Mutating a minibinder against bacteriohemerythrin

The target is bacteriohemerythrin from Rhodocyclales.

Target sequence: MSTDLFHWTDEFSIGLQEIDEQHKELVELLNQLHVAIKEHHGSTTSRQILDKLADYTRTHFAVEESLMRVSNYPEFATHKQNHEDLIAQVQALQDKLDSGQATITFELLHFLKVWLTRHINEADKRFGAYFVEAGGASKWSDHVEQAMKKRKWWWKFW

Starting binder sequence: DDENDEDDEERKRILEKILEDIEKEYRIAREMLRRSKDPEERKILQMIMRKLIKAIIIVVKLIFQ

In silico complex, binder last:
Amino acid sequence: MSTDLFHWTDEFSIGLQEIDEQHKELVELLNQLHVAIKEHHGSTTSRQILDKLADYTRTHFAVEESLMRVSNYPEFATHKQNHEDLIAQVQALQDKLDSGQATITFELLHFLKVWLTRHINEADKRFGAYFVEAGGASKWSDHVEQAMKKRKWWWKFW
Amino acid sequence: DDENDEDDEERKRILEKILEDIEKEYRIAREMLRRSKDPEERKILQMIMRKLIKAIIIVVKLIFQ
Repeated sequence: MSTDLFHWTDEFSIGLQEIDEQHKELVELLNQLHVAIKEHHGSTTSRQILDKLADYTRTHFAVEESLMRVSNYPEFATHKQNHEDLIAQVQALQDKLDSGQATITFELLHFLKVWLTRHINEADKRFGAYFVEAGGASKWSDHVEQAMKKRKWWWKFW
Repeated sequence: DDENDEDDEERKRILEKILEDIEKEYRIAREMLRRSKDPEERKILQMIMRKLIKAIIIVVKLIFQ
């Protein structure tokens, strides 16, 4: 409702459950920051949530980039540049917060929401479709599981 | 303190080497899948690749922990 800046729906799914779960966590952190600002929890609380969001974003981008690298995703360089651009903007904001030259605002929250929404629906969905087509996902059957049990010496960490 | 920072950097180096190994195994499985025409082998390779994706995600999260 009015307290949620961003409501995650299945329309945001990119076809990769593990990445969808990370997107949901990013949405949750954005909503926590929104509540902290709206309910006047104070600048220390809002800054802690922003820092947690920035740290999780770095982790999330690293996961995506690893999957792009291993699948030879053709748009990897452009996608990684988009990640680096956001990280640089967030770092610049954090630097200004440290020097007292900025504050955490609803305009910041709106920027982050728009950026994340566009990135997921445009760039991440293209990657998700590519990754599935490159053999990253298939339906798993009981027969495959039995065959893997008989062949476990090839993949000892399973 | 300084000792904890050095231990953390060594931990990250170990995890990055593990990540490289998992990524290599994924690429090998992907190439095997691309060349395979046996439906059962293809299903096994896809399952292996799914588990390797989960391993990649776990290791990346540990690096950033």

All structures and binding effects described here are computed predictions, and none has been measured.

1. The first trial combines p.Ala55Met and p.Ile57Val in the binder's second helix, and computed binding goes up. Ala55 has no stable partner, whereas the longer Met55 reaches the target's Trp158. Ile57 rests against the target's Glu18 and Val63, while the smaller valine only grazes Gln22 and Val63. Either mutation could account for the gain, and both enter the baseline.

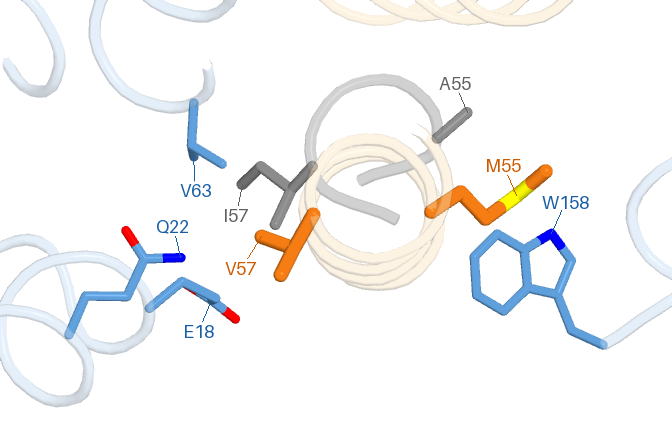
Binder mutations p.Ile57Val and p.Ala55Met near target Glu18, Gln22, Val63 and Trp158, with old side chains gray, new ones orange and target residues blue. Dashes in these pictures mark polar contacts in a single prediction; some don't hold up in repeat predictions, and the text doesn't count them.

2. With p.Leu52Phe and p.Ile56Leu, both in the second helix, computed binding goes down. Position 52 trades the target's Trp158 for Trp155. Leu56 sits against the target's Val63, Ser66 and Leu67, where isoleucine only brushes the last two, and the binder shifts. Closer contact need not mean a better fit, and the baseline stays.

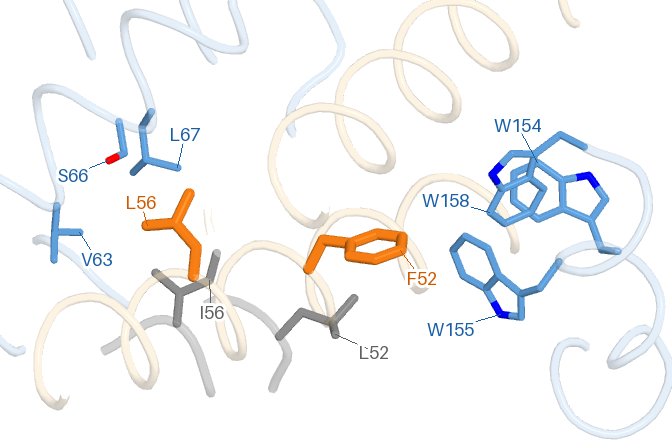
Mutations p.Ile56Leu and p.Leu52Phe with target Val63, Ser66, Leu67, Trp155 and Trp158.

3. Near the binder's C-terminus, p.Phe64Ser lowers computed binding. The phenylalanine ring lies against the target's Arg58 and Ala62, but serine just skims Thr59. A small polar side chain probably leaves this surface uncovered, so Phe64 is kept.

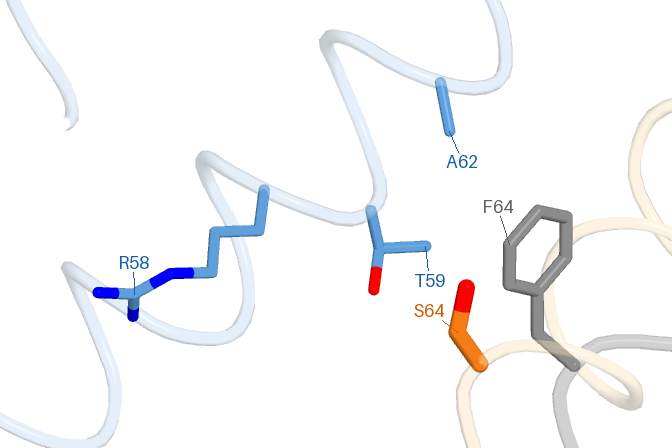
Mutation p.Phe64Ser beside target Arg58, Thr59 and Ala62.

4. Computed binding goes down sharply with p.Leu52Glu and p.Ile56Pro, and the binder can no longer be placed reliably. A charge replaces the leucine that meets the target's Trp158, and a helix-breaking proline replaces the isoleucine near its Ser66 and Leu67. Either could be disruptive, and both are dropped.

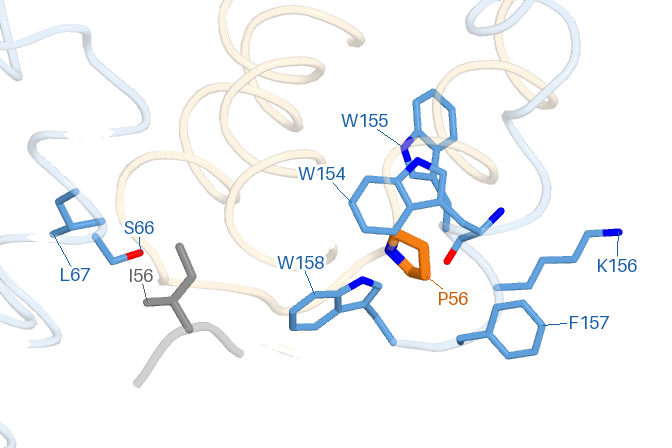
Mutation p.Ile56Pro, overlaid on the baseline pose, with target Ser66, Leu67 and Trp154 to Trp158.

5. Pairing p.Glu23Asp in the first helix with p.Val57Ala in the second sends computed binding far down, leaving the pose uncertain. In the baseline, Glu23 hydrogen-bonds to the target's Ser66, forms a salt bridge with Arg69 and leans on Val70. Aspartate may be too short to do this, or alanine too small near the target's Val63. Neither is kept.

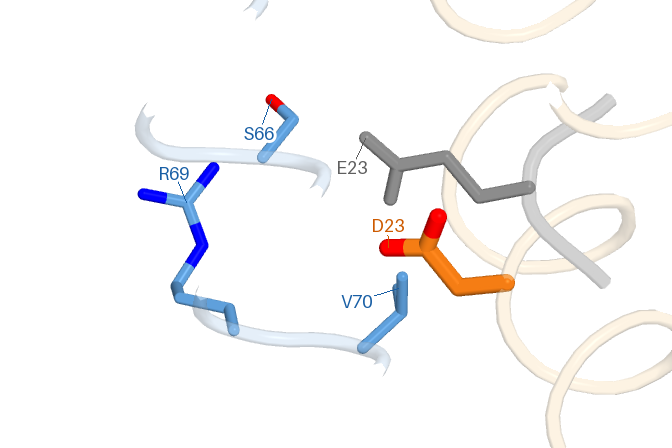
Mutation p.Glu23Asp facing target Ser66, Arg69 and Val70.

6. After p.Glu23Phe and p.Lys51Tyr, computed binding is about the same. Phe23 covers the target's Ser66, Arg69 and Val70 without glutamate's polar bonds, and neither residue at 51 has a lasting partner. The binder moves, and its Ile53 loses the target's Leu67. However, binder Glu20 takes over the salt bridge to Arg69, and binder Arg27 hydrogen-bonds to the backbone of Arg69 and Val70, which may compensate. The baseline is unchanged.

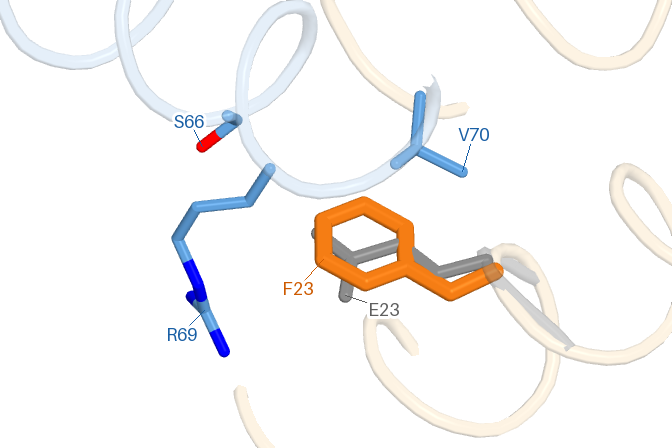
Mutation p.Glu23Phe with target Ser66, Arg69 and Val70, the old binder overlaid on the new pose.

7. The first-helix mutations p.Glu23Arg and p.Ala29Leu bring a large drop in computed binding, with no dependable pose. Arg23 would put a positive charge beside the target's Arg69, turning attraction into repulsion. Added bulk at position 29, where alanine has no regular contact, could also contribute. The pair is discarded.

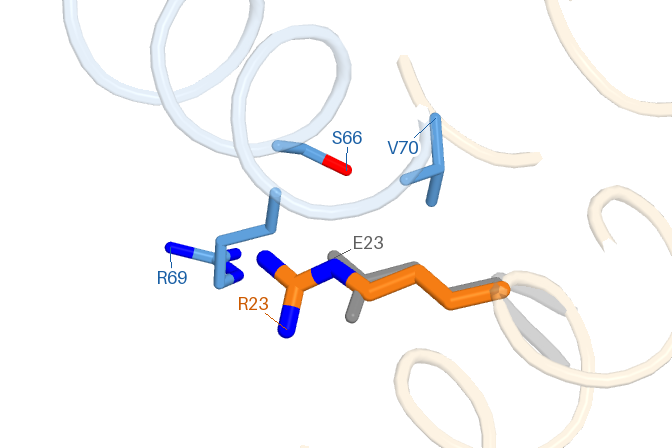
Mutation p.Glu23Arg, overlaid on the baseline pose, near target Ser66, Arg69 and Val70.

8. Computed binding holds level with p.Glu31Asp. Neither side chain at this first-helix position engages the target consistently, and the charge is preserved, so little effect is expected. The baseline retains Glu31.

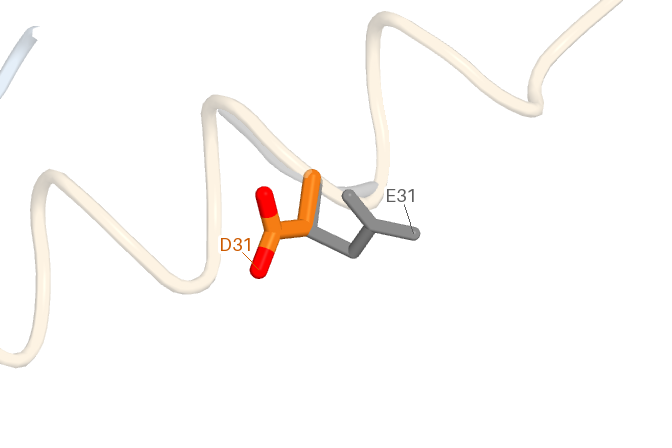
Mutation p.Glu31Asp, the old binder overlaid on the new pose, with no target residue close enough to draw.

9. With p.Glu25Arg in the first helix, computed binding goes up. Glu25 has no stable contact in the baseline, but arginine hydrogen-bonds to the backbone of the target's Phe157. The pose adjusts, bringing binder Ile28 and Ala29 onto Phe157 and binder Met32 onto the target's Trp153. The gain may owe as much to this new fit along the aromatic tail as to the hydrogen bond. Arg25 joins the baseline.

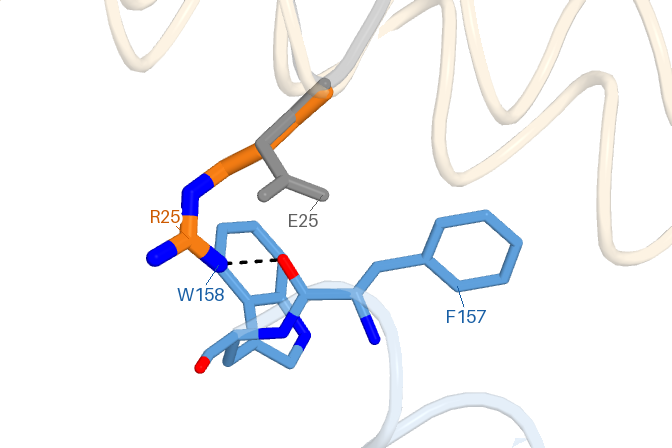
Mutation p.Glu25Arg with target Phe157 and Trp158, the old binder overlaid on the new pose.

10. Trimming a first-helix side chain with p.Leu33Ala leaves computed binding essentially unchanged. Leucine touches the target's loop residue Gly135 and alanine does not, so that contact appears to add little. Leu33 stays.

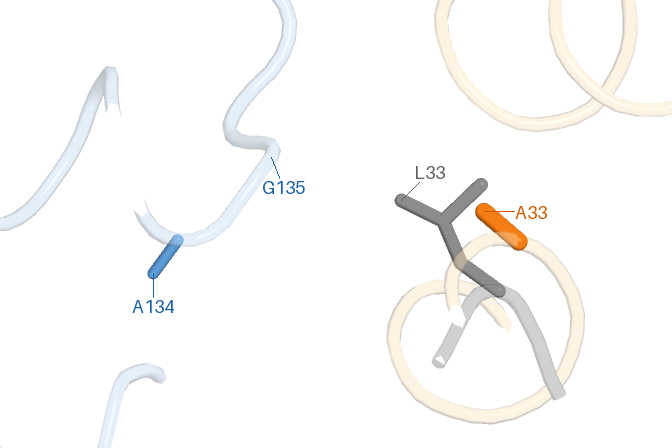
Mutation p.Leu33Ala next to target Ala134 and Gly135.

11. Under the reversion p.Val57Ile, computed binding goes down. Isoleucine keeps valine's contact with the target's Glu18 and adds Val63, but binder Met32 loses the target's Trp153. The extra carbon may subtly change how the binder sits. This single mutation suggests that valine contributes to the gain in trial 1, and Val57 remains.

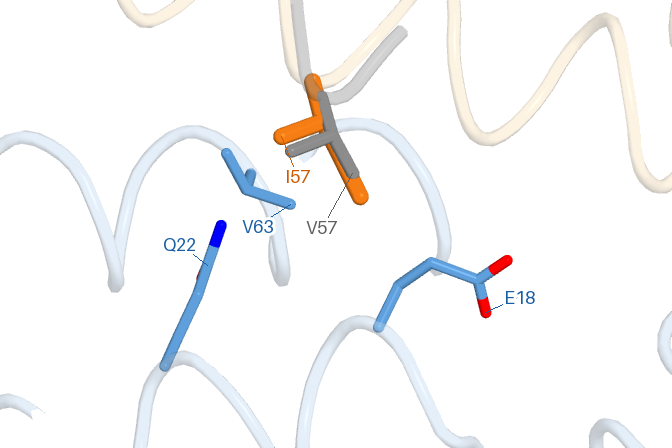
Mutation p.Val57Ile among target Glu18, Gln22 and Val63.

12. Together, p.Arg27Trp and p.Gln46Ser, one in each helix, take computed binding down steeply. Trp27 rests on the target's Val70, as arginine does. Ser46 meets the target's Trp140, replacing glutamine's faint contacts with Gly135 and Ser138. These contacts do not explain so large a loss, and neither mutation is carried forward.

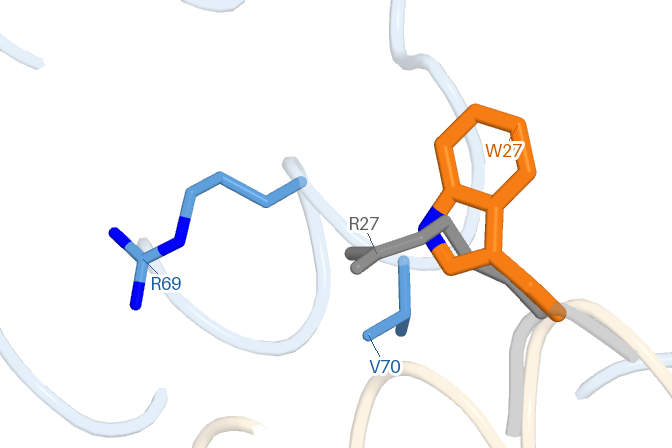
Mutation p.Arg27Trp beside target Arg69 and Val70.

13. Computed binding falls with p.Lys43Arg and p.Gln46Phe in the second helix. Lys43 lightly touches the target's Val144, and Gln46 its Gly135 and Ser138, but neither replacement finds a steady partner. As the binder shifts, its Lys54 gains the target's Glu18, while its Met32 and Ile44 lose the target's Trp153, Phe157 and Met148. That lost hydrophobic contact plausibly explains the decline, and the baseline stands.

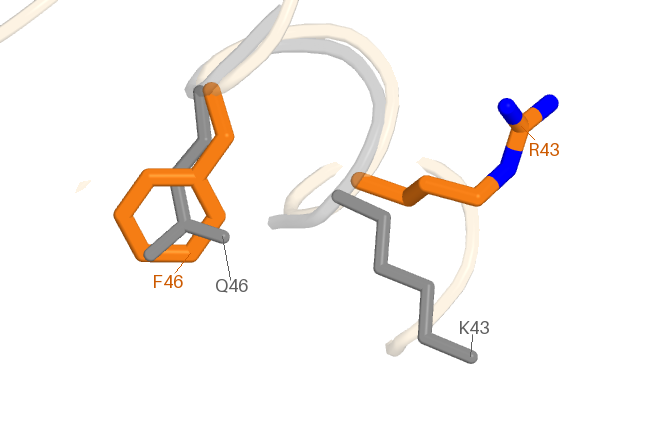
Mutations p.Gln46Phe and p.Lys43Arg, the old binder overlaid on the new pose, with no target residue near enough to draw.

14. Combining p.Arg30Leu in the first helix with p.Val60Ile in the second raises computed binding. Leu30 gives up arginine's hydrogen bonds to the target's Ser71 backbone and Tyr130, and only brushes Val70, Ser71 and Ala134. Ile60 brings a larger nonpolar side chain to the same target residues as valine, Ala62 and Val63. Binder Gln46 now hydrogen-bonds to the backbone of the target's Gly135 and Gly136 and meets Trp140. Binder Met47 and Lys51 leave that tryptophan, and Met55 leaves the target's Trp158. The two mutations cannot be credited separately, and both enter the baseline.

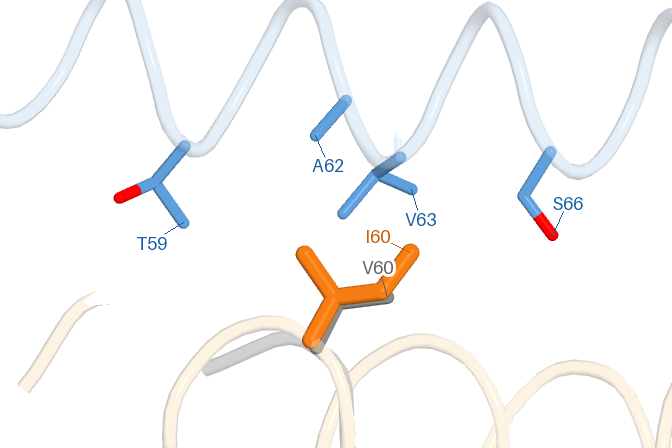
Mutation p.Val60Ile with target Thr59, Ala62, Val63 and Ser66.

15. Computed binding barely moves with p.Met32His and p.Ile44Met, one in each helix. Histidine preserves methionine's contact with the target's Phe157. Met44 exchanges isoleucine's contact with the target's Trp153 for glancing ones with Met148 and Trp154. The tail seems to tolerate this pair, but the baseline is retained.

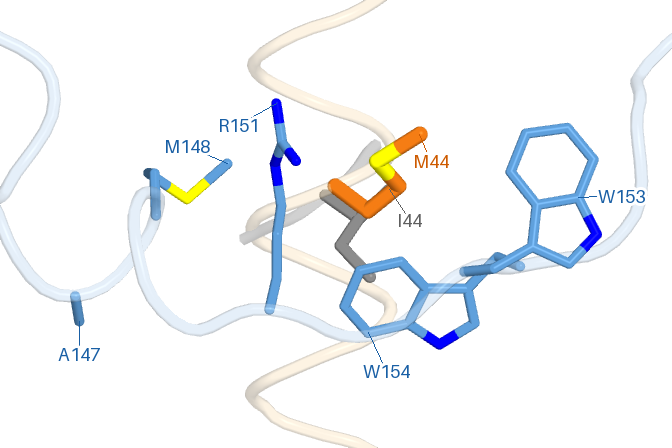
Mutation p.Ile44Met near target Met148, Trp153 and Trp154.

16. The conservative p.Arg25Lys leaves computed binding about level. In this baseline, Arg25 no longer has a stable contact, and lysine only grazes the target's Phe157. Positive charge, or simply the absence of glutamate, may therefore matter more than the hydrogen bond of trial 9. Arg25 is kept.

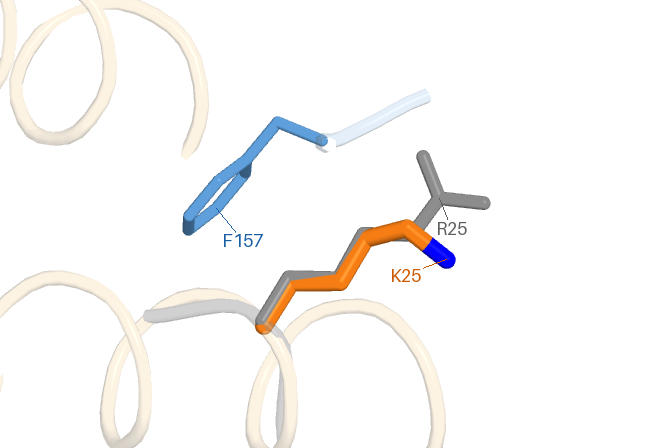
Mutation p.Arg25Lys beside target Phe157.

17. With p.Leu30Phe, computed binding goes down heavily. The ring presses on the target's Ala134, replacing leucine's light contacts with Val70, Ser71 and Ala134. Binder Lys43, Gln46 and Met47 gain contacts with the target's Val144, Ser138 and Trp140, respectively. But binder Gln46 loses its hydrogen bond to target Gly136, Met49 its contact with target Trp140, and Arg50 its salt bridge to target Asp142. A rigid ring here probably unsettles the neighboring loop interface, so Leu30 stays.

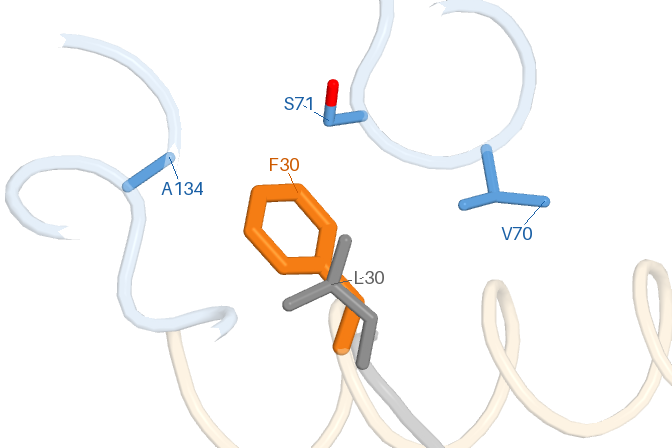
Mutation p.Leu30Phe with target Val70, Ser71 and Ala134.

The best design is the baseline from trial 14, carrying p.Glu25Arg, p.Arg30Leu, p.Ala55Met, p.Ile57Val and p.Val60Ile. Its computed binding is far above that of the starting design, and its interface is predicted with confidence.

Final binder sequence: DDENDEDDEERKRILEKILEDIEKRYRIALEMLRRSKDPEERKILQMIMRKLIKMIVIVIKLIFQ

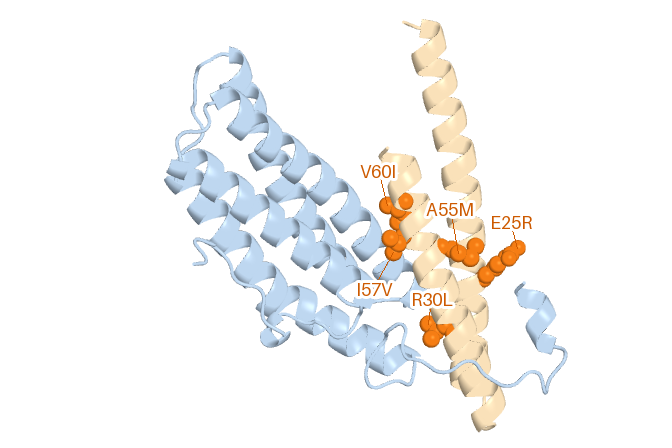
The final complex, with the target pale blue, the binder pale orange and side chains that differ from the start as orange spheres.

The predictions favor a binder with well-sized nonpolar side chains along the target's helices. Binder Tyr26, Ile53 and Ile56 cover the patch formed by the target's Leu67, Val70 and Phe131, while Ile60 and Phe64 extend the interface to its Val63, Ala62 and Arg58. Position 64 does better with a ring than with serine, 57 with valine than isoleucine, and 30 with leucine than phenylalanine. Binder Met32, Ile44 and Ile48 meet the target's Trp153 and Phe157, and a basic residue at 25 is preferred to glutamate.

Polar contacts complete the modelled interface. Binder Glu23 pairs with the target's Arg69 and Ser66, although a variant with phenylalanine there holds level. Binder Gln46 bonds to the target's glycine loop, Arg50 to its Glu18 and Asp142, and Lys54 to Asp142.

Beyond the less favored residues at 30, 57 and 64, the predictions argue against proline at 56, glutamate at 52, aspartate or arginine at 23, tryptophan at 27 and replacing Gln46, though each of these is tested only alongside another mutation. Added contacts alone do not guarantee higher computed binding, especially when they displace others.